# Interface variants of a minibinder against a Paenibacillus DinB-like protein

The target, a DinB-like domain-containing protein from Paenibacillus: MKAVNRVQKNSLIASFHEWHDWIRRWSMQQNAPWDQPIAEGKWTAREMVCHMMRWDRYFWEGAISIIASGEKEQIQIQHLDYDLFNEAAREYARKISTEELMQETLKYRELIIRSLYELVDEDWSYPYKGLDGNPFTLQSYVEDFIWHDRHHMKQLESMQQLEA

The starting minibinder, 91 residues long: GSLVEVSALVAEFFRSLDENPAKEEELAKKLAEAKSDEERFEVMLSFLKDFARETLGSSDDIDEENFRKDFFGGGRPHLQWMLWDARDGPQ

Predicted starting complex, target first:
């Protein structure tokens, strides 16, 4: 794997920060439509934001906090049952208030970003091993999250464009 | 020849779906019909091969072994998120 240079690292972190700033602003709008489905028959915005937060929590607890502590052999990333993981996030959305959801959403993203700035450039391309034995890199994981962030931000934007 | 970098090919394939809603719908249907991750892998591989034929002229250089590792490994959630969203989306 090629080493990530400082410019790439800073660009990736800036892109990763986009969801944080965007969802904070979205949540501050008057009458934010938390309980509206993102499209007919789909999850609500509340459930989708919780889904985003639970993946950030997984990234923080299963990788970033461990790497930051120096315990590189303790990475907990693995091939999940994505249907079960995502449904558990949906269930969690029903157990917490909107205020709690936003607190956790911003908290985990901020924790990850702070650690990403502090890690040396070489850690970004280092081939960590998850529980499934396959390679994991911070660069590829962050790139995937940025795609995921933008994908769901489009859904949240689209659900509001049709409101009268 | 060299094997095609599968992660780059996959990224280009999914980017192309924004411009091809008929293909996106076909992928979503086939993924919804699949009953296991192995079947979903085969569906995805088939679509990736078709894309490679259309854009590169051949699918012979796709690194299928590395694609399988990415698909069944937890280090590239992009593939699983796209498959989840294409099949059912947020439920």
């Amino acid at each position: 794997m090629k080493a990530v240079n400082r410019v790439q690292k800073n660009s990736l972190i800036a892109s990763f920060h986009e969801w944080h700033d965007w969802i904070r602003r979205w949540s501050m709008q008057q009458n934010a439509p938390w309980d509206q489905p993102i499209a007919e028959g789909k999850w609500t915005a509340r459930e989708m934001v919780c889904h985003m937060m639970r993946w950030d929590r997984y990234f923080w607890e299963g990788a970033i906090s461990i790497i930051a502590s120096g315990e590189k052999e303790q990475i907990q990333i693995q091939h999940l049952d994505y249907d079960l993981f995502n449904e558990a996030a949906r269930e969690y959305a029903r157990k917490i208030s909107t205020e709690e959801l936003m607190q956790e959403t911003l908290k985990y993203r901020e924790l990850i970003i702070r650690s990403l700035y502090e890690l040396v450039d070489e850690d970004w391309s280092y081939p960590y091993k998850g529980l499934d034995g396959n390679p994991f890199t911070l660069q590829s994981y962050v790139e995937d999250f940025i795609w995921h962030d933008r994908h769901h931000m489009k859904q949240l934007e689209s659900m509001q464009q049709l409101e009268a | 020849g060299s094997l095609v970098e599968v992660s780059a090919l996959v990224a280009e394939f999914f980017r192309s779906l924004d411009e091809n809603p008929a293909k996106e719908e076909e992928l979503a249907k086939k993924l919804a019909e699949a009953k296991s991750d192995e079947e979903r892998f085969e569906v995805m591989l088939s679509f990736l091969k078709d894309f490679a034929r259309e854009t590169l002229g051949s699918s012979d250089d796709i690194d299928e072994e590395n694609f399988r590792k990415d698909f069944f490994g937890g280090g590239r959630p992009h593939l699983q998120w796209m498959l989840w969203d294409a099949r059912d989306g947020p439920q």

The site combines the target's aromatic Trp55, Tyr82, Phe145, Trp147 and His148 with the acidic Asp83, Asp132 and Asp144. The binder meets it through helix 5 and the flanking loops. All structures and changes in binding described here are computed, not measured. Each variant is built on and compared with the current lead, the best design up to that point.

## Helix 5 and its approach from helix 4

D70I gives a predicted gain and is carried forward. In binder helix 4, Asp70 has no stable target contact, and Ile70 only grazes target Asn134. Elsewhere, binder Leu3 now packs against target Pro135, and binder Arg15 forms a salt bridge with target Glu143. The benefit may therefore be indirect, arising from a better seating of helix 1.

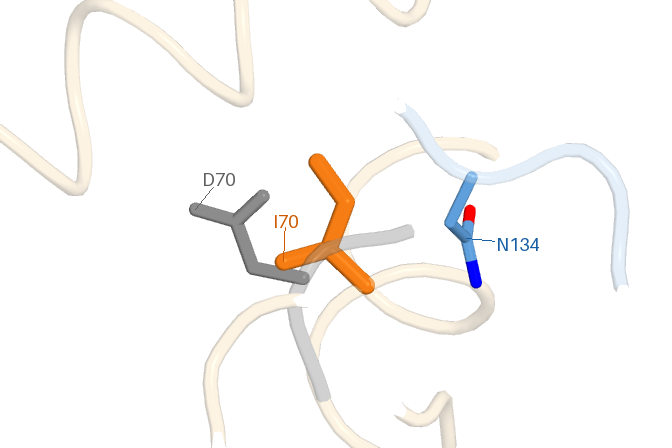
D70I beside target Asn134, with the old side chain gray, the new one orange and the target blue. In every panel, a dashed line is a polar contact in that particular model; only those that persist from model to model count as bonds in the text.

D85Y causes a large predicted loss. Asp85 in binder helix 5 hydrogen-bonds to target His151, whereas the tyrosine variant cannot be placed reliably on the target. A bulky ring may not fit where the short carboxylate does.

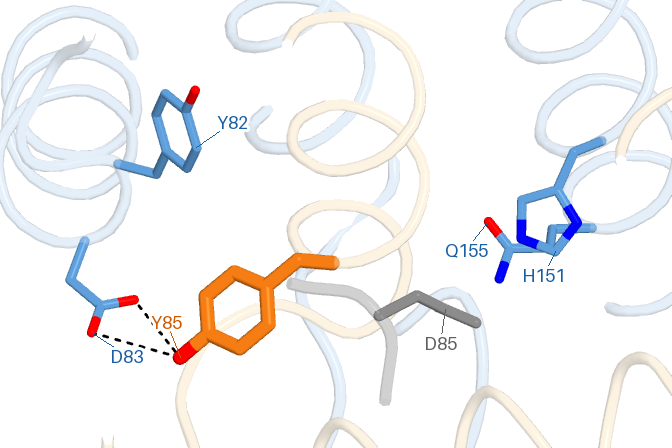
D85Y with target Tyr82, Asp83, His151 and Gln155.

With W81T, the predicted loss is large. Binder Trp81, in helix 5, lies against target Trp55, Tyr82, Asp144, Phe145, Trp147 and His148, while threonine merely brushes nearby histidines. The binder shifts, and its His78 loses a backbone hydrogen bond to target Asp144. The broad indole ring probably anchors the helix in this aromatic pocket.

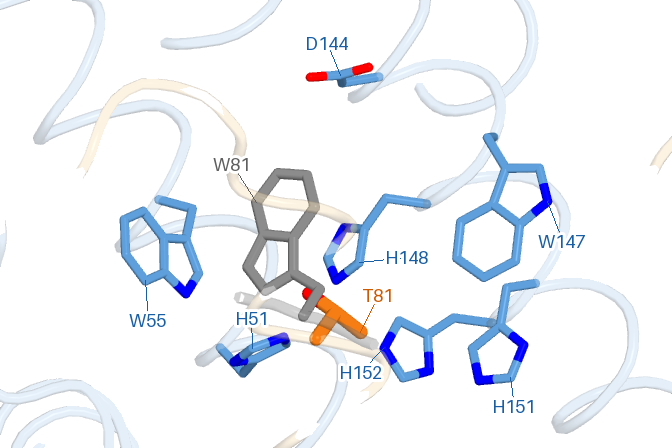
W81T among target Trp55, Asp144, Trp147, His148 and neighboring histidines.

G74H leads to a large predicted loss. Gly74, in the binder loop before helix 5, makes a backbone hydrogen bond to target Asp132; with histidine, no dependable binding arrangement emerges. Glycine allows close approaches and unusual backbone angles, either of which this loop may need.

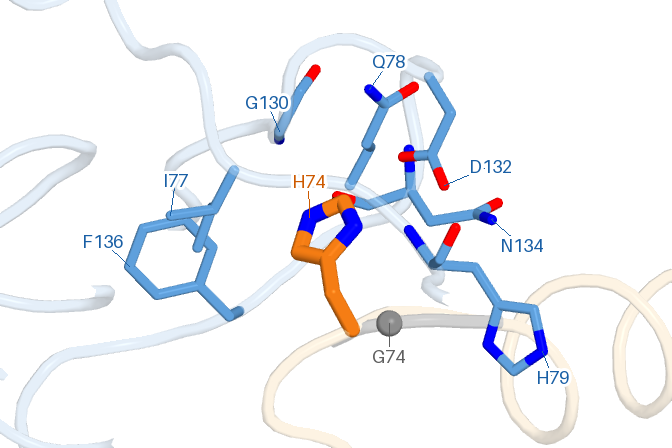
G74H with target residues including His79, Asp132, Asn134 and Phe136.

## Helix 3 and the contact face of helix 5

S46D leaves predicted binding essentially unchanged and is not kept. Neither side chain, in binder helix 3, engages the target steadily. Peripheral contacts shift, with binder Ala8 reaching target Met1 and binder Pro90 leaving target Met48, to no net effect.

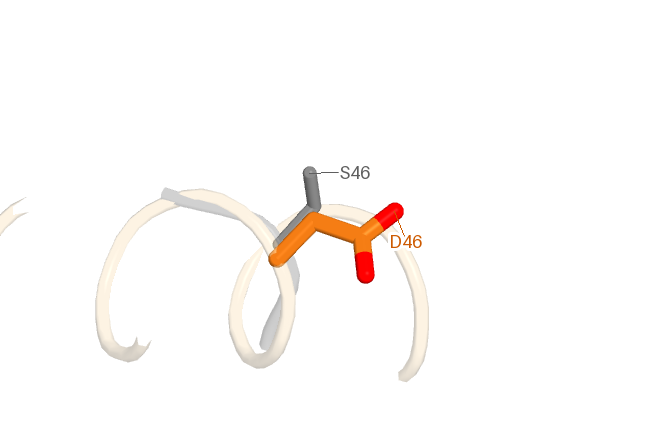
S46D, with no target residue near enough to draw.

H78R produces a large predicted gain and becomes the current lead. At this helix 5 position, both residues make a backbone hydrogen bond to target Asp144 and rest against Asp144 and Trp147. The histidine's hydrogen bond to Trp147 disappears, as does a backbone bond between binder Gln91 and target Lys42, so the contacts do not explain the gain. Arginine's positive charge may suit the acidic surroundings, although no new salt bridge appears.

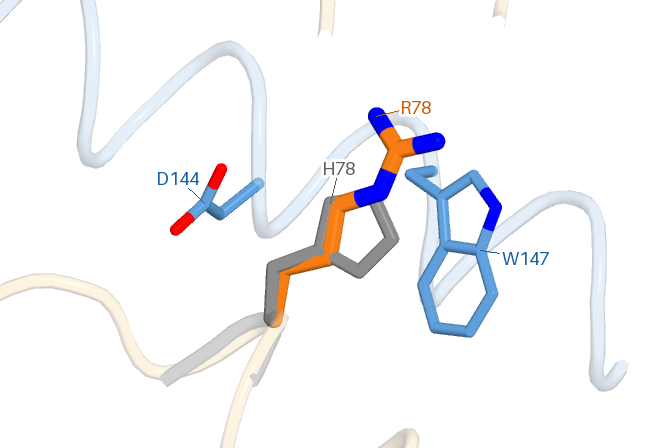
H78R beside target Asp144 and Trp147.

D88H is predicted to be neutral, and the current lead stands. Binder His88 retains the backbone hydrogen bond to target Lys42, and both it and binder Trp84 gain hydrogen bonds to target Asp83. Lost packing may offset these: Trp84 leaves target His51 and Asn86, and binder Pro90 leaves target Ile38.

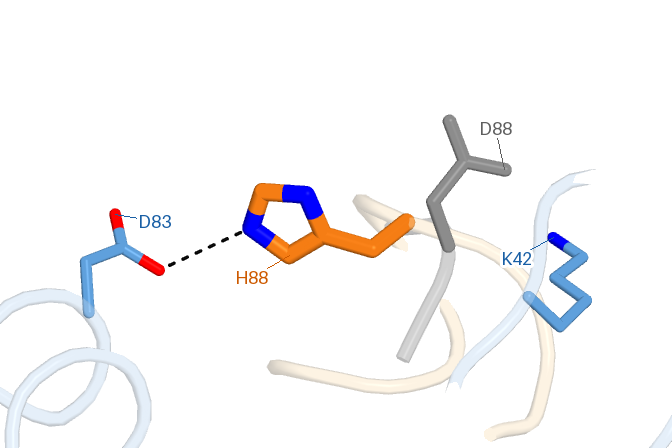
D88H with target Lys42 and Asp83.

D37G + G73Y + R78L + M82F brings a large predicted loss. Binder position 37 stays out of contact, while Leu78 and Phe82 preserve their predecessors' contacts. Binder Tyr73 gains a backbone hydrogen bond to target Asn134, but those from binder Lys69 to Asn134 and binder Gly74 to target Asp132 vanish. A disturbed loop or removal of the Arg78 charge could be responsible, though no mutation is isolated.

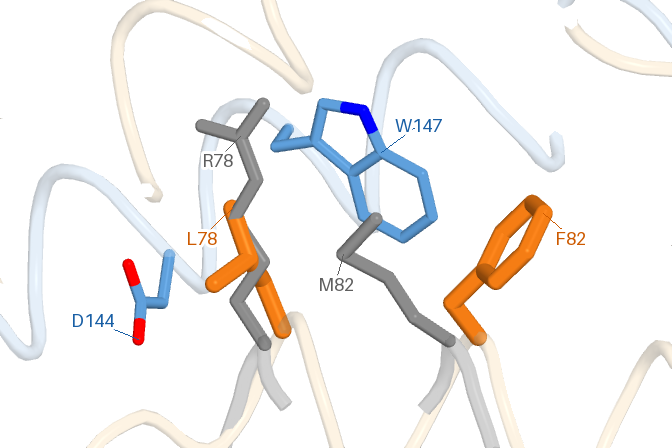
R78L + M82F beside target Asp144 and Trp147.

## Helix 1 and the flank of helix 5

A8E makes no appreciable difference to predicted binding and is set aside. Neither alanine nor glutamate at this binder helix 1 position holds a steady target contact here.

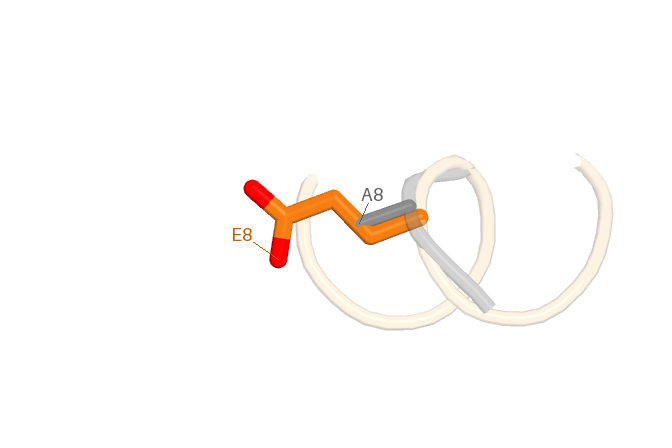
A8E, with no target residue within drawing range.

Q80N yields neither a predicted gain nor a loss, so Gln80 stays. This helix 5 residue packs against target His79, whereas the shorter asparagine meets target Tyr82, apparently an even exchange.

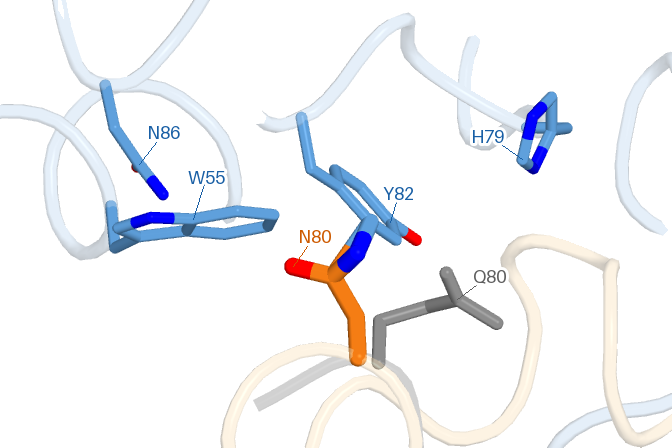
Q80N with target Trp55, His79, Tyr82 and Asn86.

For R87N, predicted binding is about level, and the mutation is not retained. Binder Arg87 forms a salt bridge with target Asp83 in the starting design but has no persistent contact in the current lead. Asparagine has none either, which may explain the indifference.

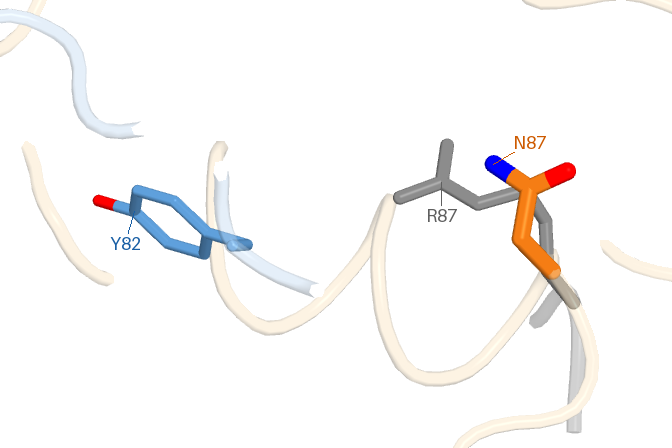
R87N near target Tyr82.

## The loop before helix 5 and its neighbors

G73Y + R76N + R78N + W81T results in a large predicted loss. The variant has no reliable placement, so its contacts cannot be read. It removes both binder arginines beside target Asp144, including the salt-bridging Arg76, along with the tryptophan in the aromatic pocket. W81T was very costly alone and may be sufficient explanation.

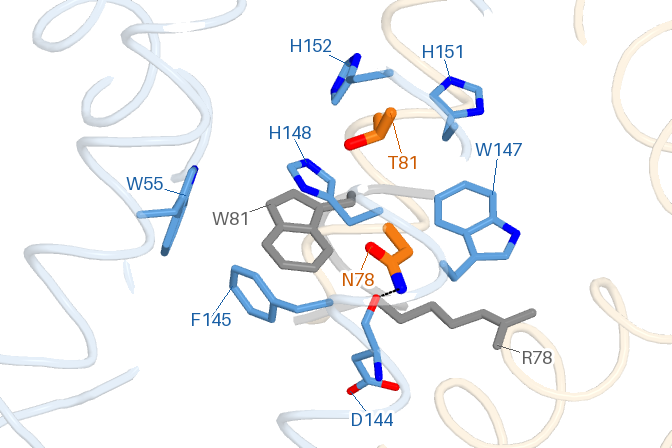
R78N + W81T with target residues including Trp55, Asp144, Phe145, Trp147 and His148.

R76H + R78V + D85L + R87I also gives a large predicted loss. Binder His76 makes a hydrogen bond to target Asp144 in place of the salt bridge, and Val78 gives up target Asp144 and Trp147 for a glancing contact with Phe145. Binder Leu85 loses the hydrogen bond to target His151, while position 87 remains unengaged. Weaker polar anchoring is a plausible cause, but the individual effects cannot be separated.

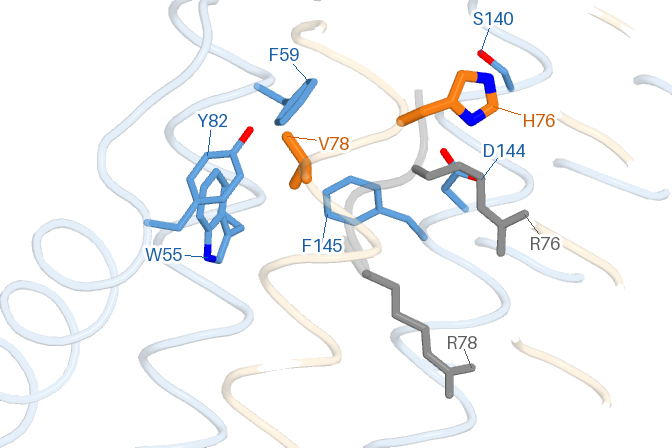
R76H + R78V, with the old binder laid onto the new pose, near target residues including Ser140, Asp144 and Phe145.

F72M has little predicted effect and is not adopted. Both residues, in binder helix 4, make a backbone hydrogen bond to target His79, which apparently does not depend on the aromatic ring.

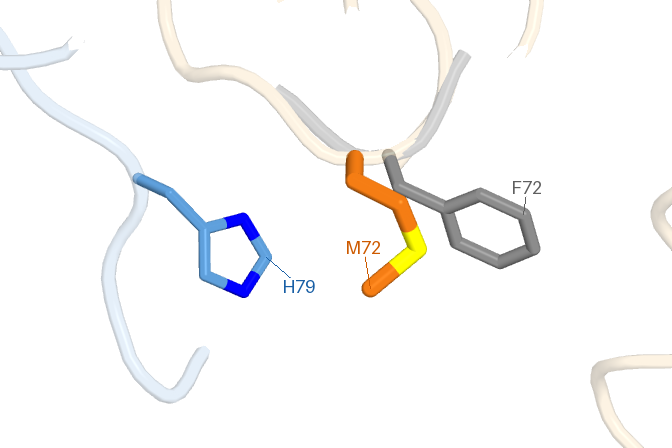
F72M beside target His79.

A8E + F72E + R76F + D88H delivers a predicted gain and is carried forward. Binder Glu8 now packs against target Met1 and hydrogen-bonds to its backbone. Binder His88 exchanges a backbone bond to target Lys42 for a hydrogen bond to target Asp83, which binder Trp84 also engages. Binder Pro90 picks up a backbone bond to Lys42, and binder Pro77 gains packing against target Phe145.

Against this, binder Glu72 loses the backbone bond to target His79, and binder Phe76 only skims target Ser140 and Asp144, forfeiting the salt bridge. Since A8E and D88H were each neutral alone, the gain may come from the other mutations or from the combination.

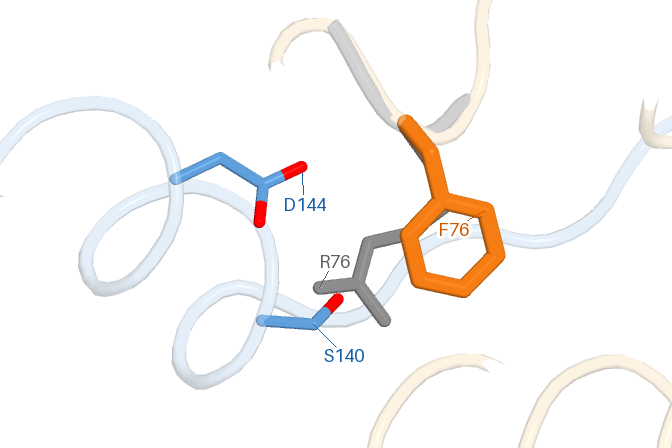
R76F beside target Ser140 and Asp144.

## The whole interface

The best design carries A8E + D70I + F72E + R76F + H78R + D88H and shows a large predicted gain over the start, with a confidently modelled interface.

Its sequence: GSLVEVSELVAEFFRSLDENPAKEEELAKKLAEAKSDEERFEVMLSFLKDFARETLGSSDDIDEENFRKIFEGGGFPRLQWMLWDARHGPQ

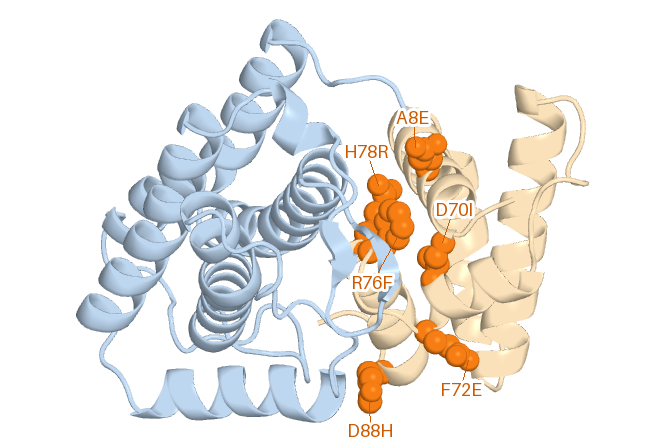
The final complex, with the target pale blue, the binder pale orange and side chains that differ from the start as orange spheres.

The predictions favor a binder anchored by helix 5, with a large aromatic, Trp81, in the pocket around target Trp55, Phe145 and His148. At binder position 78 they prefer arginine to histidine against target Asp144 and Trp147. Binder Pro77, Met82 and Trp84 supply the surrounding packing, and His88 offers target Asp83 a hydrogen-bond partner. Before the helix, they favor glycine at 74 and isoleucine over aspartate at 70, while the Arg76 salt bridge is dispensable in at least one combination.

Binder positions 8, 46, 72, 80, 87 and 88 tolerate the single mutations tried. The predictions argue against shrinking Trp81, adding bulk at Gly74 or replacing Asp85 with a large ring, even though the Asp85 bond to target His151 is not among the final design's steady contacts.